The binder covered a surface formed by a helix, a neighbouring strand and several loops of the target, an HTH domain-containing protein from an unclassified Halomarina. The binder was an antibody Fv, comprising the variable domains of a heavy chain (HC) and a light chain (LC).

Target sequence: MTDSAHSETVELYVRSLTASERQVRLDETLDRLARLEAAGELDDVTVHVWGEGVCLSGPAAETPVGRDIRGTVDEFREWAASSDVDLVGFERREARSMLTDECHENLRLPALALAHRTDGDLAFVAPCADGDGCRSVGDHLDSLEGAGEDPEHSSTTAKVSIRAD

Starting design: VH: QVQLKESGPGLVAPSQSLSITCTVSGFSLTNFSVNWVRQPPGKGLEWLGMIRKRGTTDYNSALKSRLSISKDNSKSQVFLKMNSLHTDDTARYYCARRQLQIMDYWGQGTTLTVSS VL: DIQMTQSPASLSASVGETVTITCRASGNVQELVAWYQQKQGKSPQLLVYYASNLADGVPSRFSGSGSGTQYSLKINSLQPEDFGSYYCQHSGYYPWTFGGGTKLEIK

In silico complex, binder last:
């Protein structure tokens, strides 16, 4: 819980930000988030690089970055349980093929994930799925982009977008 | 068109307090967060803290006890207040706009000299 | 706190040369690295964000790269307007910190 005034914030989790490892989908997602932030729909957007996976057991599991990532995943799992949904893209794997003997079990992380918080409390995590379907990062952004507009004109209404170049 | 401009007293005695004002134009403080950064003469840059759209703040932990950042959205102004000034606080002070953990536009800076 | 160790502190080069400035973080900063140019007496100006993305209006002779703890800024075919100081900065964790700077001078 923050001591701040009301806030709507988003954390975007990605495997890499470098051009050699970026994909068109990541660039589009960042542009959409920047527009939402500039329009006042989101009070803060932060980007977090978590790689392809995190070590769950063995000597390599004891890094500060690893602990932070596992703590974040634990929070997402608690939210998913209380919301009766499943997280998508989090897969336990035996880690022998990509590591020295320092990591015994690895958790594969999704290429793109999003956490949306209201007043510091986790309100939504993507990607997730219920019994009827999956909600992607893109689906959640669609919802946010429509929330501040007249529904009759949501697809055609120009937004005021004053972006720094 | 995006512009930030700092103004302050220029010269202040040690142990006193000061306020530096950042006046912005070309964007709204209700839509963007603002950072403060300083640069002592001949030295590098130091992040001091920021104020978010809705008024929450984060501070450099080393300076937190002496800093306060506030704003007035209707005047398009952000304020940096510092207590218990030391000569080591002599620096050029900048405000900078934040977007996605990026400081994309900077003011020209204002120089504060702390001297007896 | 994460320290950014920037090297070299000073560099002399001629117009037309290619130079590389490096930054080493004391911990993984997750590619949340920006590079700034600061000309004498002026404010810093953003060149690169997210390690490798050029800010709008920055000439393509500038490029950034890196991951983990190692980052670099490369300037191809130096122009007279490129001389000045350069700083790396991370935004991976609070507090945000800058490298010590590199002064690039005409040889």
């Amino acid at each position: 819980m923050t001591d701040s005034a009301h806030s709507e914030t988003v954390e975007l989790y990605v495997r890499s930000l470098t051009a050699s490892e970026r994909q068109v989908r990541l660039d589009e997602t960042l542009d959409r988030l920047a527009r939402l932030e500039a329009a006042g729909e989101l009070d803060d957007v932060t980007v977090h690089v978590w790689g392809e996976g995190v070590c769950l057991s063995g000597p390599a599991a004891e890094t500060p970055v690893g602990r932070d990532i596992r703590g974040t995943v634990d929070e997402f799992r608690e939210w998913a349980a209380s919301s009766d949904v499943d997280l998508v893209g989090f897969e336990r794997r035996e880690a022998r093929s990509m590591l020295t003997d320092e990591c015994h079990e690895n958790l594969r992380l999704p290429a793109l994930a999003l956490a949306h918080r209201t007043d510091g409390d986790l309100a939504f995590v993507a990607p997730c799925a219920d019994g009827d379907g999956c909600r992607s990062v893109g689906d959640h952004l669609d919802s946010l982009e429509g929330a501040g507009e007249d529904p009759e004109h949501s697809s055609t209404t120009a937004k005021v977008s004053i972006r720094a170049d | 068109q995006v512009q930030l401009k700092e103004s302050g007293p220029g010269l202040v005695a040690p142990s006193q307090s000061l306020s530096i004002t950042c006046t912005v134009s070309g964007f709204s403080l209700t839509n963007f967060s603002v950072n403060w950064v300083r640069q002592p003469p001949g030295k590098g840059l130091e992040w001091l803290g920021m104020i978010r759209k809705r008024g929450t703040t984060d501070y450099n932990s080393a300076l937190k006890s002496r800093l306060s950042i506030s704003k007035d959205n209707s005047k398009s102004q952000v304020f940096l207040k510092m207590n218990s000034l030391h000569t080591d606080d002599t620096a050029r002070y900048y405000c900078a706009r934040r977007q996605l953990q990026i400081m994309d536009y900077w003011g020209q800076g204002t120089t504060l000299t702390v001297s007896s | 706190d994460i320290q950014m160790t920037q090297s070299p502190a000073s560099l002399s080069a001629s117009v037309g040369e290619t130079v590389t400035i490096t930054c080493r973080a004391s911990g993984n900063v997750q590619e949340l690295v920006a590079w700034y140019q600061q000309k004498q007496g002026k404010s810093p100006q953003l060149l690169v964000y997210y390690a490798s993305n050029l800010a709008d209006g920055v000439p393509s002779r500038f490029s950034g790269s890196g991951s983990g703890t190692q980052y670099s800024l490369k300037i191809n075919s130096l122009q007279p307007e490129d001389f000045g100081s350069y700083y790396c900065q991370h935004s991976g964790y609070y507090p945000w910190t800058f490298g010590g700077g590199t002064k690039l001078e005409i040889k």

All structures and changes in binding were computational predictions, and none was checked by experiment. Residues were numbered sequentially along each chain, not by an antibody convention. Binder residues carry an HC or LC label, and unlabelled residues belong to the target. Each variant was made from, and compared with, the best design so far, called the template.

## Variant 1: HC 97 and LC 56

With lysine in place of HC Arg97 and asparagine in place of LC Asp56, the predicted effect was neutral. Neither side chain at HC 97, in CDR-H3, held a steady contact with the target. In CDR-L2, LC Asp56 had only grazed Ala164, and the asparagine only grazed Ile162, Arg163 and Ala164. These conservative edits probably lay too far toward the margin to matter, and neither was kept.

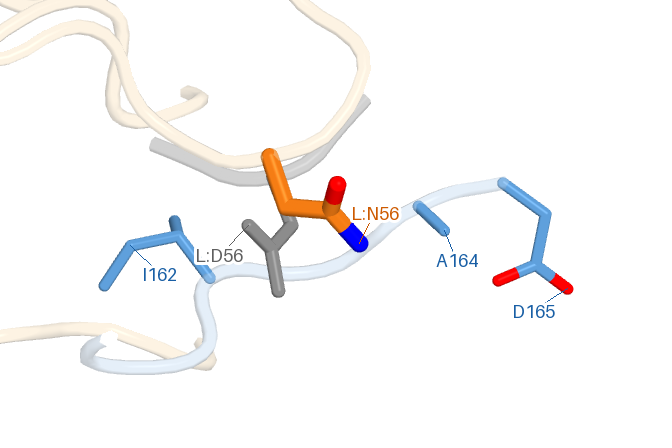
Asparagine (orange) in place of LC Asp56 (gray), with target residues Ile162, Ala164 and Asp165 (blue). Throughout, dashed lines are the polar contacts of just the one model drawn; a bond that most other predictions lack is treated as absent in the text.

## Variant 2: LC 52

Leucine in place of LC Ser52 left the design about level with the template by the score. The serine, in CDR-L2, had formed a hydrogen bond to the backbone of Ala19, whereas the leucine packed against Thr18. The nonpolar contact apparently just offset the lost polar one, and the template stayed unchanged.

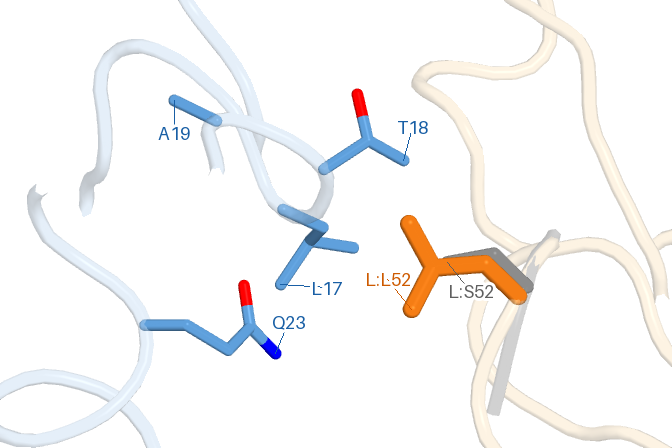
Leucine in place of LC Ser52, with Leu17, Thr18, Ala19 and Gln23.

## Variant 3: LC 52 and LC 93

This variant combined leucine in place of LC Ser52 with glutamate in place of LC Tyr93, and it was expected to be a stronger binder. The leucine again traded the Ala19 hydrogen bond for packing on Thr18. In CDR-L3, LC Tyr93 had brushed Val65 and Asp68, and the glutamate made no lasting contact. Elsewhere, HC Gln99 gained packing on Ala34 and LC Tyr50 on Val47, while HC Arg54 lost its packing on His6.

Since the leucine alone had been neutral, the gain seemed to require the glutamate, although no contact of its own explained why. Both edits entered the template.

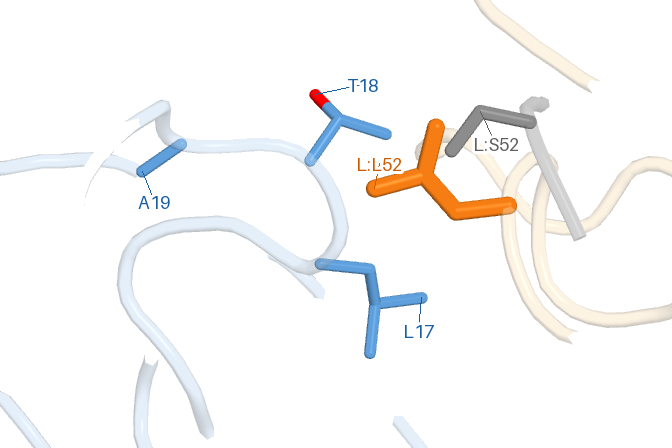
Leucine in place of LC Ser52, with Leu17, Thr18 and Ala19.

## Variant 4: HC 99

The predicted effect of leucine in place of HC Gln99 was positive. This CDR-H3 residue faced the target helix, where the glutamine had packed on Ala34 and hydrogen-bonded to its backbone. The leucine gave up that bond but packed across Ala34, Glu37 and Ala38, and LC Ala55 also came against Arg163. Alanines leave a shallow, nonpolar patch on a helix, which a branched aliphatic side chain probably covered better than an amide. The edit was carried forward.

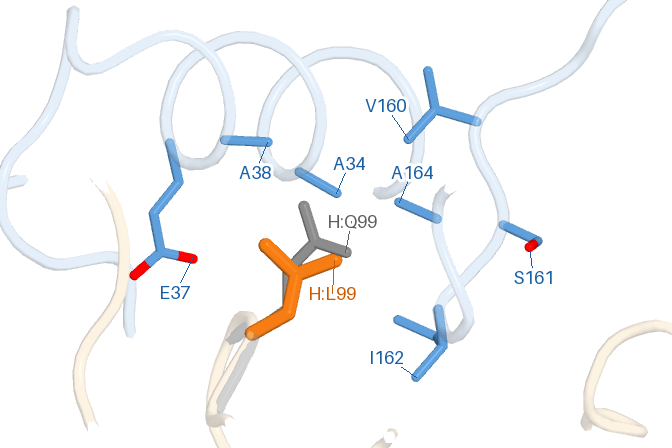
Leucine in place of HC Gln99, with Ala34, Glu37, Ala38 and nearby C-terminal residues including Ile162.

## Variant 5: HC 54

Lysine in place of HC Arg54 was expected to bind about as well as the template. From CDR-H2, the arginine had hydrogen-bonded to the backbone of Ser4 and His6, packed on Ser7 and Asp43, and formed a salt bridge with Asp43. The lysine retained only the packing and salt bridge with Asp43. This suggested that the contacts with the N-terminal loop were dispensable while the charge pair remained. The template kept its arginine.

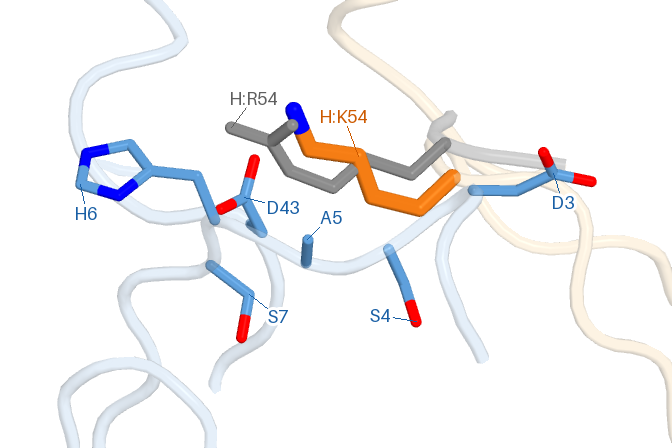
Lysine in place of HC Arg54, with Asp43 and the segment from Asp3 to Ser7.

## Variant 6: LC 52

Serine in place of LC Leu52, a return to the starting residue, was inferior by the score. The leucine had packed on Thr18, but the serine made only glancing contact with Leu17 and Thr18 and did not recover its bond to Ala19. Packing of LC Asn28 on Val65 and of LC Leu32 on Val47 was also lost. The leucine, neutral when first tried, thus appeared to contribute in this later background, and it was retained.

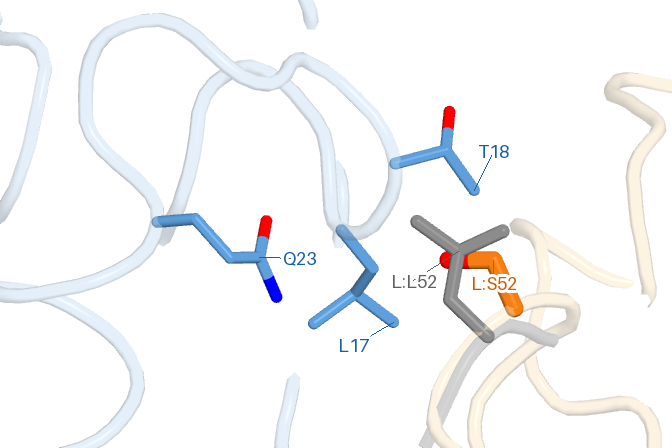
Serine in place of LC Leu52, with Leu17, Thr18 and Gln23.

## Variant 7: LC 30

With lysine in place of LC Gln30, the design was expected to be a much weaker binder. The glutamine, in CDR-L1, had both packed on Val49 and hydrogen-bonded to its backbone, and the lysine preserved only the packing. HC Leu99 also lost Ala38 and LC Tyr50 lost Val47, despite some new contacts elsewhere. An amide can both donate and accept hydrogen bonds, and it probably suited the exposed backbone of the strand better than a charged amine. The edit was discarded.

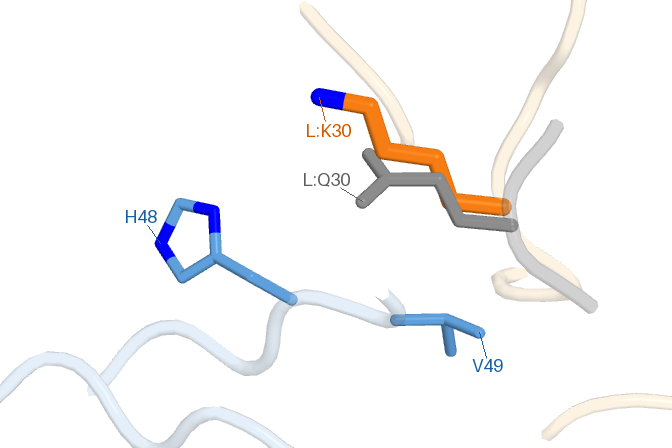
Lysine in place of LC Gln30, with His48 and Val49.

## Variant 8: HC 53 and LC 30

Isoleucine in place of HC Lys53, together with phenylalanine in place of LC Gln30, had a strongly negative predicted effect. In CDR-H2, the lysine had hydrogen-bonded to the backbone of Glu37 and Leu42, where the helix runs into a loop, and the isoleucine kept only the packing on Asp43. The phenylalanine packed on Val49 and Val65 but could not bond to the Val49 backbone. Both edits removed polar anchors, so the loss could not be assigned to either, and neither was kept.

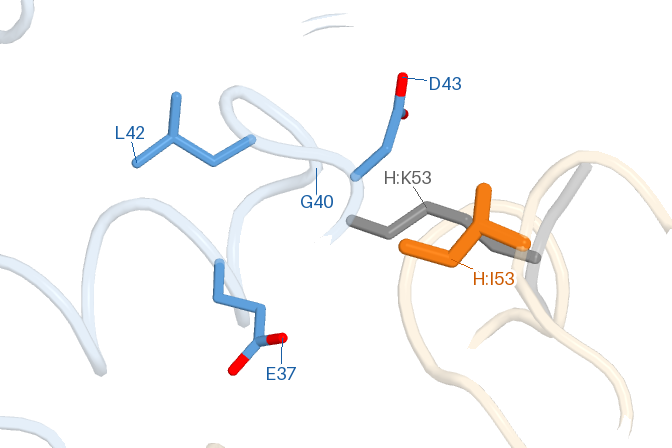
Isoleucine in place of HC Lys53, with Glu37, Gly40, Leu42 and Asp43.

## Variant 9: HC 54

Glycine in place of HC Arg54 proved far inferior by the score. Lacking a side chain, it lost the arginine's contacts with Ser4, His6 and Ser7 as well as the salt bridge and packing with Asp43. Because lysine had been tolerated here, the likeliest requirement was a long, positively charged side chain reaching Asp43, though glycine may also have loosened the loop. The arginine stayed.

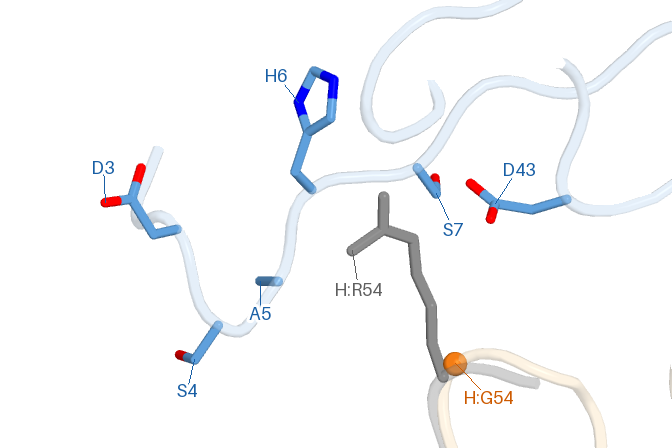
Glycine in place of HC Arg54, with Asp43 and the segment from Asp3 to Ser7.

## Variant 10: LC 49

The variant with glutamate in place of LC Tyr49 was expected to be a weaker binder. This framework tyrosine had packed on Ile162, near the target's C-terminus, whereas the glutamate found no stable partner. HC Ile102 also lost Ile162, and HC Leu99 lost Glu37 and Ala38. A carboxylate is a poor neighbour for an isoleucine, and it probably disturbed a small hydrophobic cluster shared by the two chains. The edit was not adopted.

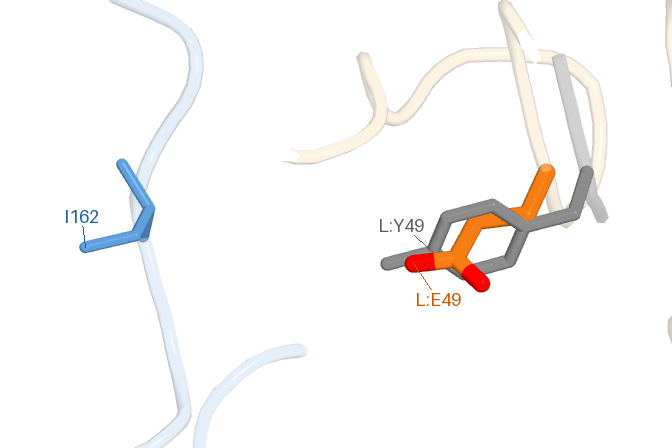
Glutamate in place of LC Tyr49, with Ile162.

## Variant 11: HC 31 and HC 100

For phenylalanine in place of HC Asn31 and isoleucine in place of HC Leu100, the predicted effect was strongly negative. In CDR-H1, the asparagine's hydrogen bond to the Ala38 backbone gave way to packing on Ala38, Ala39 and Gly40. In CDR-H3, the isoleucine reproduced the leucine's packing on Ala34 and Val45 and its backbone hydrogen bond to Glu37. Nearby, HC Leu99 lost Ala38, HC Ile102 lost Ile162 and HC Tyr105 lost Arg163.

The missing hydrogen bond or a shift of CDR-H3 around the beta-branched isoleucine could have been responsible, but the edits were not tested separately. Both were dropped.

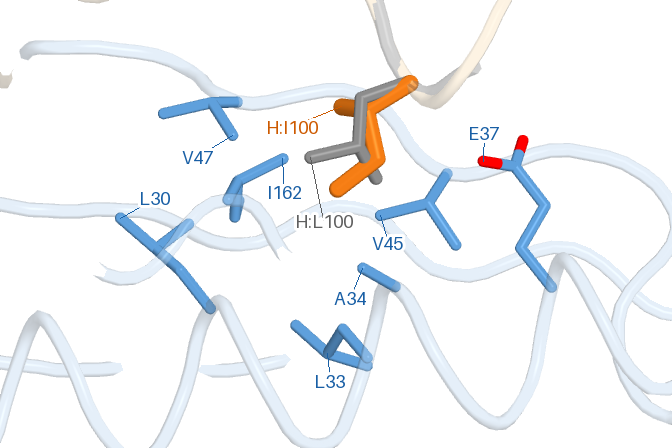
Isoleucine in place of HC Leu100, with surrounding target residues including Ala34, Glu37 and Val45.

## Variant 12: HC 99 and LC 28

Tyrosine in place of HC Leu99, paired with isoleucine in place of LC Asn28, was far inferior by the score. In the template, the leucine had covered Ala34, Glu37 and Ala38, and the CDR-L1 asparagine had rested on Val65. The variant could not be placed reliably on the target, so its contacts were unknown. A tyrosine may have been too large to lie against the helix, but the isoleucine could not be excluded as the cause. Neither edit was retained.

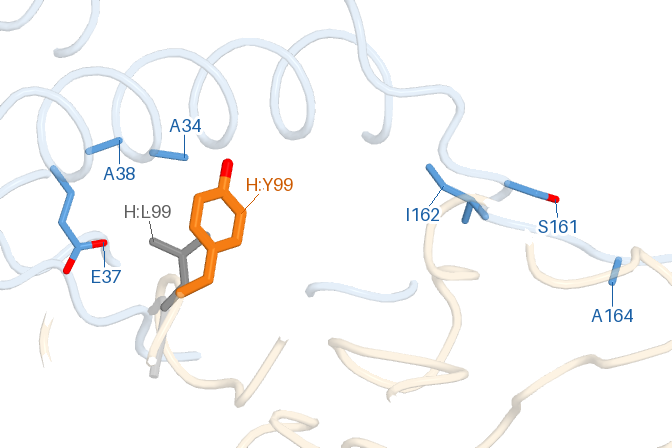
Tyrosine in place of HC Leu99, with Ala34, Glu37, Ala38, Ser161, Ile162 and Ala164.

## Variant 13: HC 102

Tryptophan in place of HC Ile102 was expected to give a much weaker binder. The isoleucine, in CDR-H3, had packed on Ile162, and with tryptophan the model gave no dependable binding arrangement. The bulky indole may have crowded this site or distorted the loop, although no contacts were available to support either reading. The isoleucine remained.

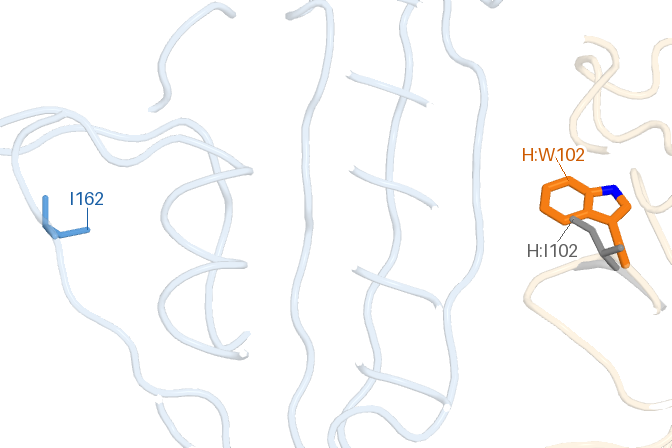
Tryptophan in place of HC Ile102, with Ile162.

## Variant 14: LC 51

Serine in place of LC Ala51 had no appreciable predicted effect. Both small side chains lay at the fringe of Thr18, and the added hydroxyl found no hydrogen-bond partner on the target. LC Ala55, also in CDR-L2, gained packing on Ile162 without evident benefit. The template was left as it was.

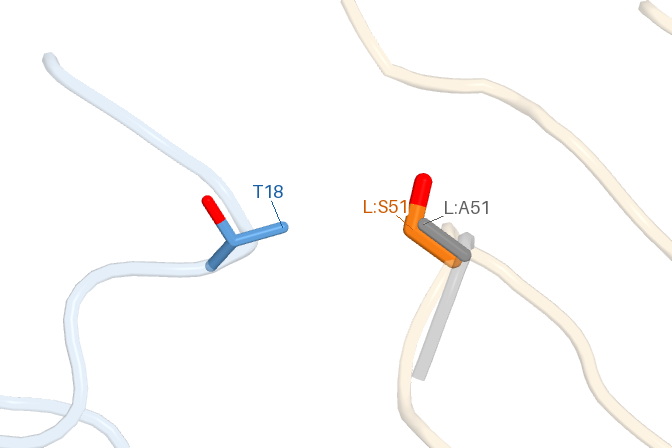
Serine in place of LC Ala51, with Thr18.

## Variant 15: LC 30

With tryptophan in place of LC Gln30, the design was inferior by the score. The ring packed on Val49 and reached Val65, but the hydrogen bond to the Val49 backbone disappeared, as did the packing of LC Asn28 on Val65. Every replacement tried at this position had lost that bond, which suggested that extra hydrophobic surface did not fully compensate for it. The glutamine was kept.

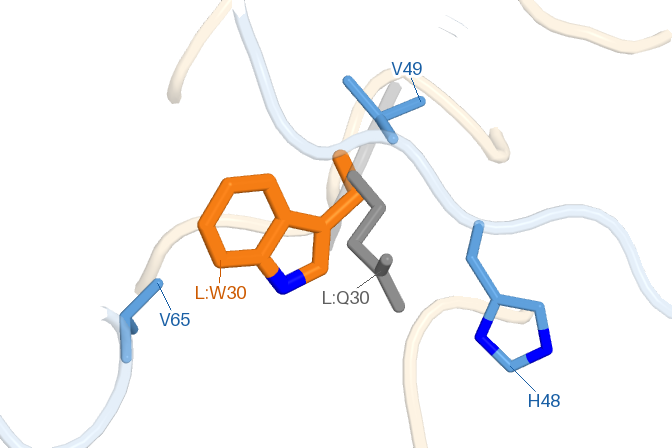
Tryptophan in place of LC Gln30, with His48, Val49 and Val65.

## Variant 16: LC 53

Arginine in place of LC Asn53 was expected to produce a stronger binder. In the template, this CDR-L2 asparagine had only skimmed Gln23 and Asp27. The longer arginine formed a salt bridge with Asp27 on the helix and a hydrogen bond to the backbone of Leu17, and HC Leu100 gained packing on Leu33. The guanidinium group probably helped by engaging an underused acidic residue and the adjacent loop at once. The edit was carried forward.

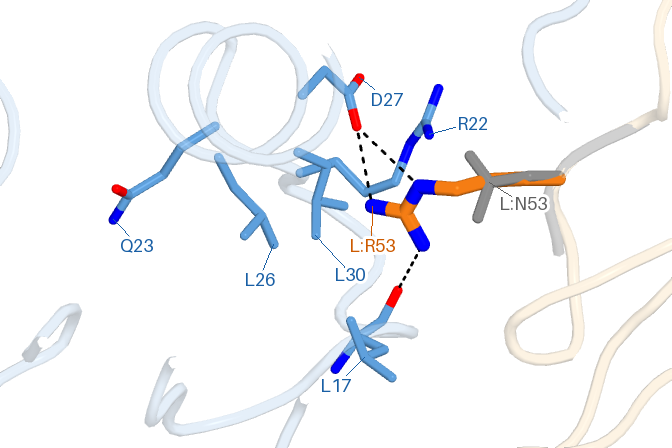
Arginine in place of LC Asn53, with Leu17, Asp27 and neighbouring residues including Arg22 and Gln23.

## The final design

Variant 16 was the best design overall. It differed from the start by carrying HC Leu99, LC Leu52, LC Arg53 and LC Glu93. It was expected to be a much stronger binder than the starting design, and its interface was modelled with confidence.

Final design: VH: QVQLKESGPGLVAPSQSLSITCTVSGFSLTNFSVNWVRQPPGKGLEWLGMIRKRGTTDYNSALKSRLSISKDNSKSQVFLKMNSLHTDDTARYYCARRLLQIMDYWGQGTTLTVSS VL: DIQMTQSPASLSASVGETVTITCRASGNVQELVAWYQQKQGKSPQLLVYYALRLADGVPSRFSGSGSGTQYSLKINSLQPEDFGSYYCQHSGEYPWTFGGGTKLEIK

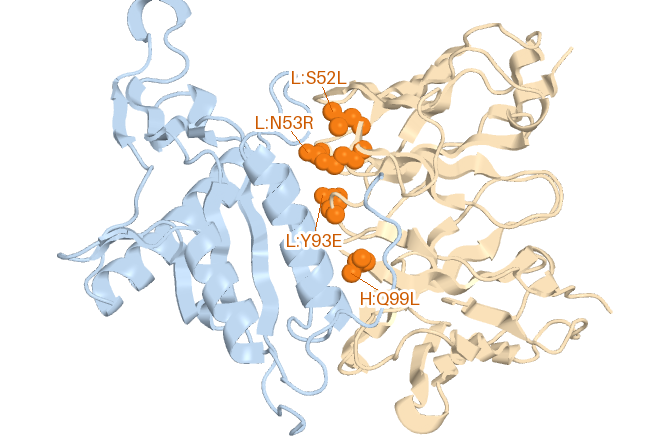
The whole final complex, with the target in pale blue, the binder in pale orange and the side chains that differ from the start as orange spheres.

## What the predictions favored

The predictions favored a hydrophobic core built from medium-sized side chains. HC Leu99 and HC Leu100 covered the helix around Ala34, while HC Ile102 and LC Tyr49 packed on Ile162. At the edge, leucine at LC 52 against Thr18 was preferred to serine once the other early edits were present.

Around this core, they favored long, positively charged side chains facing aspartates: arginine or lysine at HC 54 for Asp43, and arginine at LC 53 for Asp27. HC Arg98 paired with Asp44 but was never varied. Exposed target backbone appeared to call for polar partners, most clearly glutamine at LC 30 for Val49. HC Lys53 and HC Asn31 played similar roles, although they were changed only alongside other edits.

The predictions argued against trading these backbone hydrogen bonds for nonpolar bulk, removing the partner of Asp43, placing a negative charge at LC 49, and putting a large aromatic ring at HC 102 or, less certainly, at HC 99.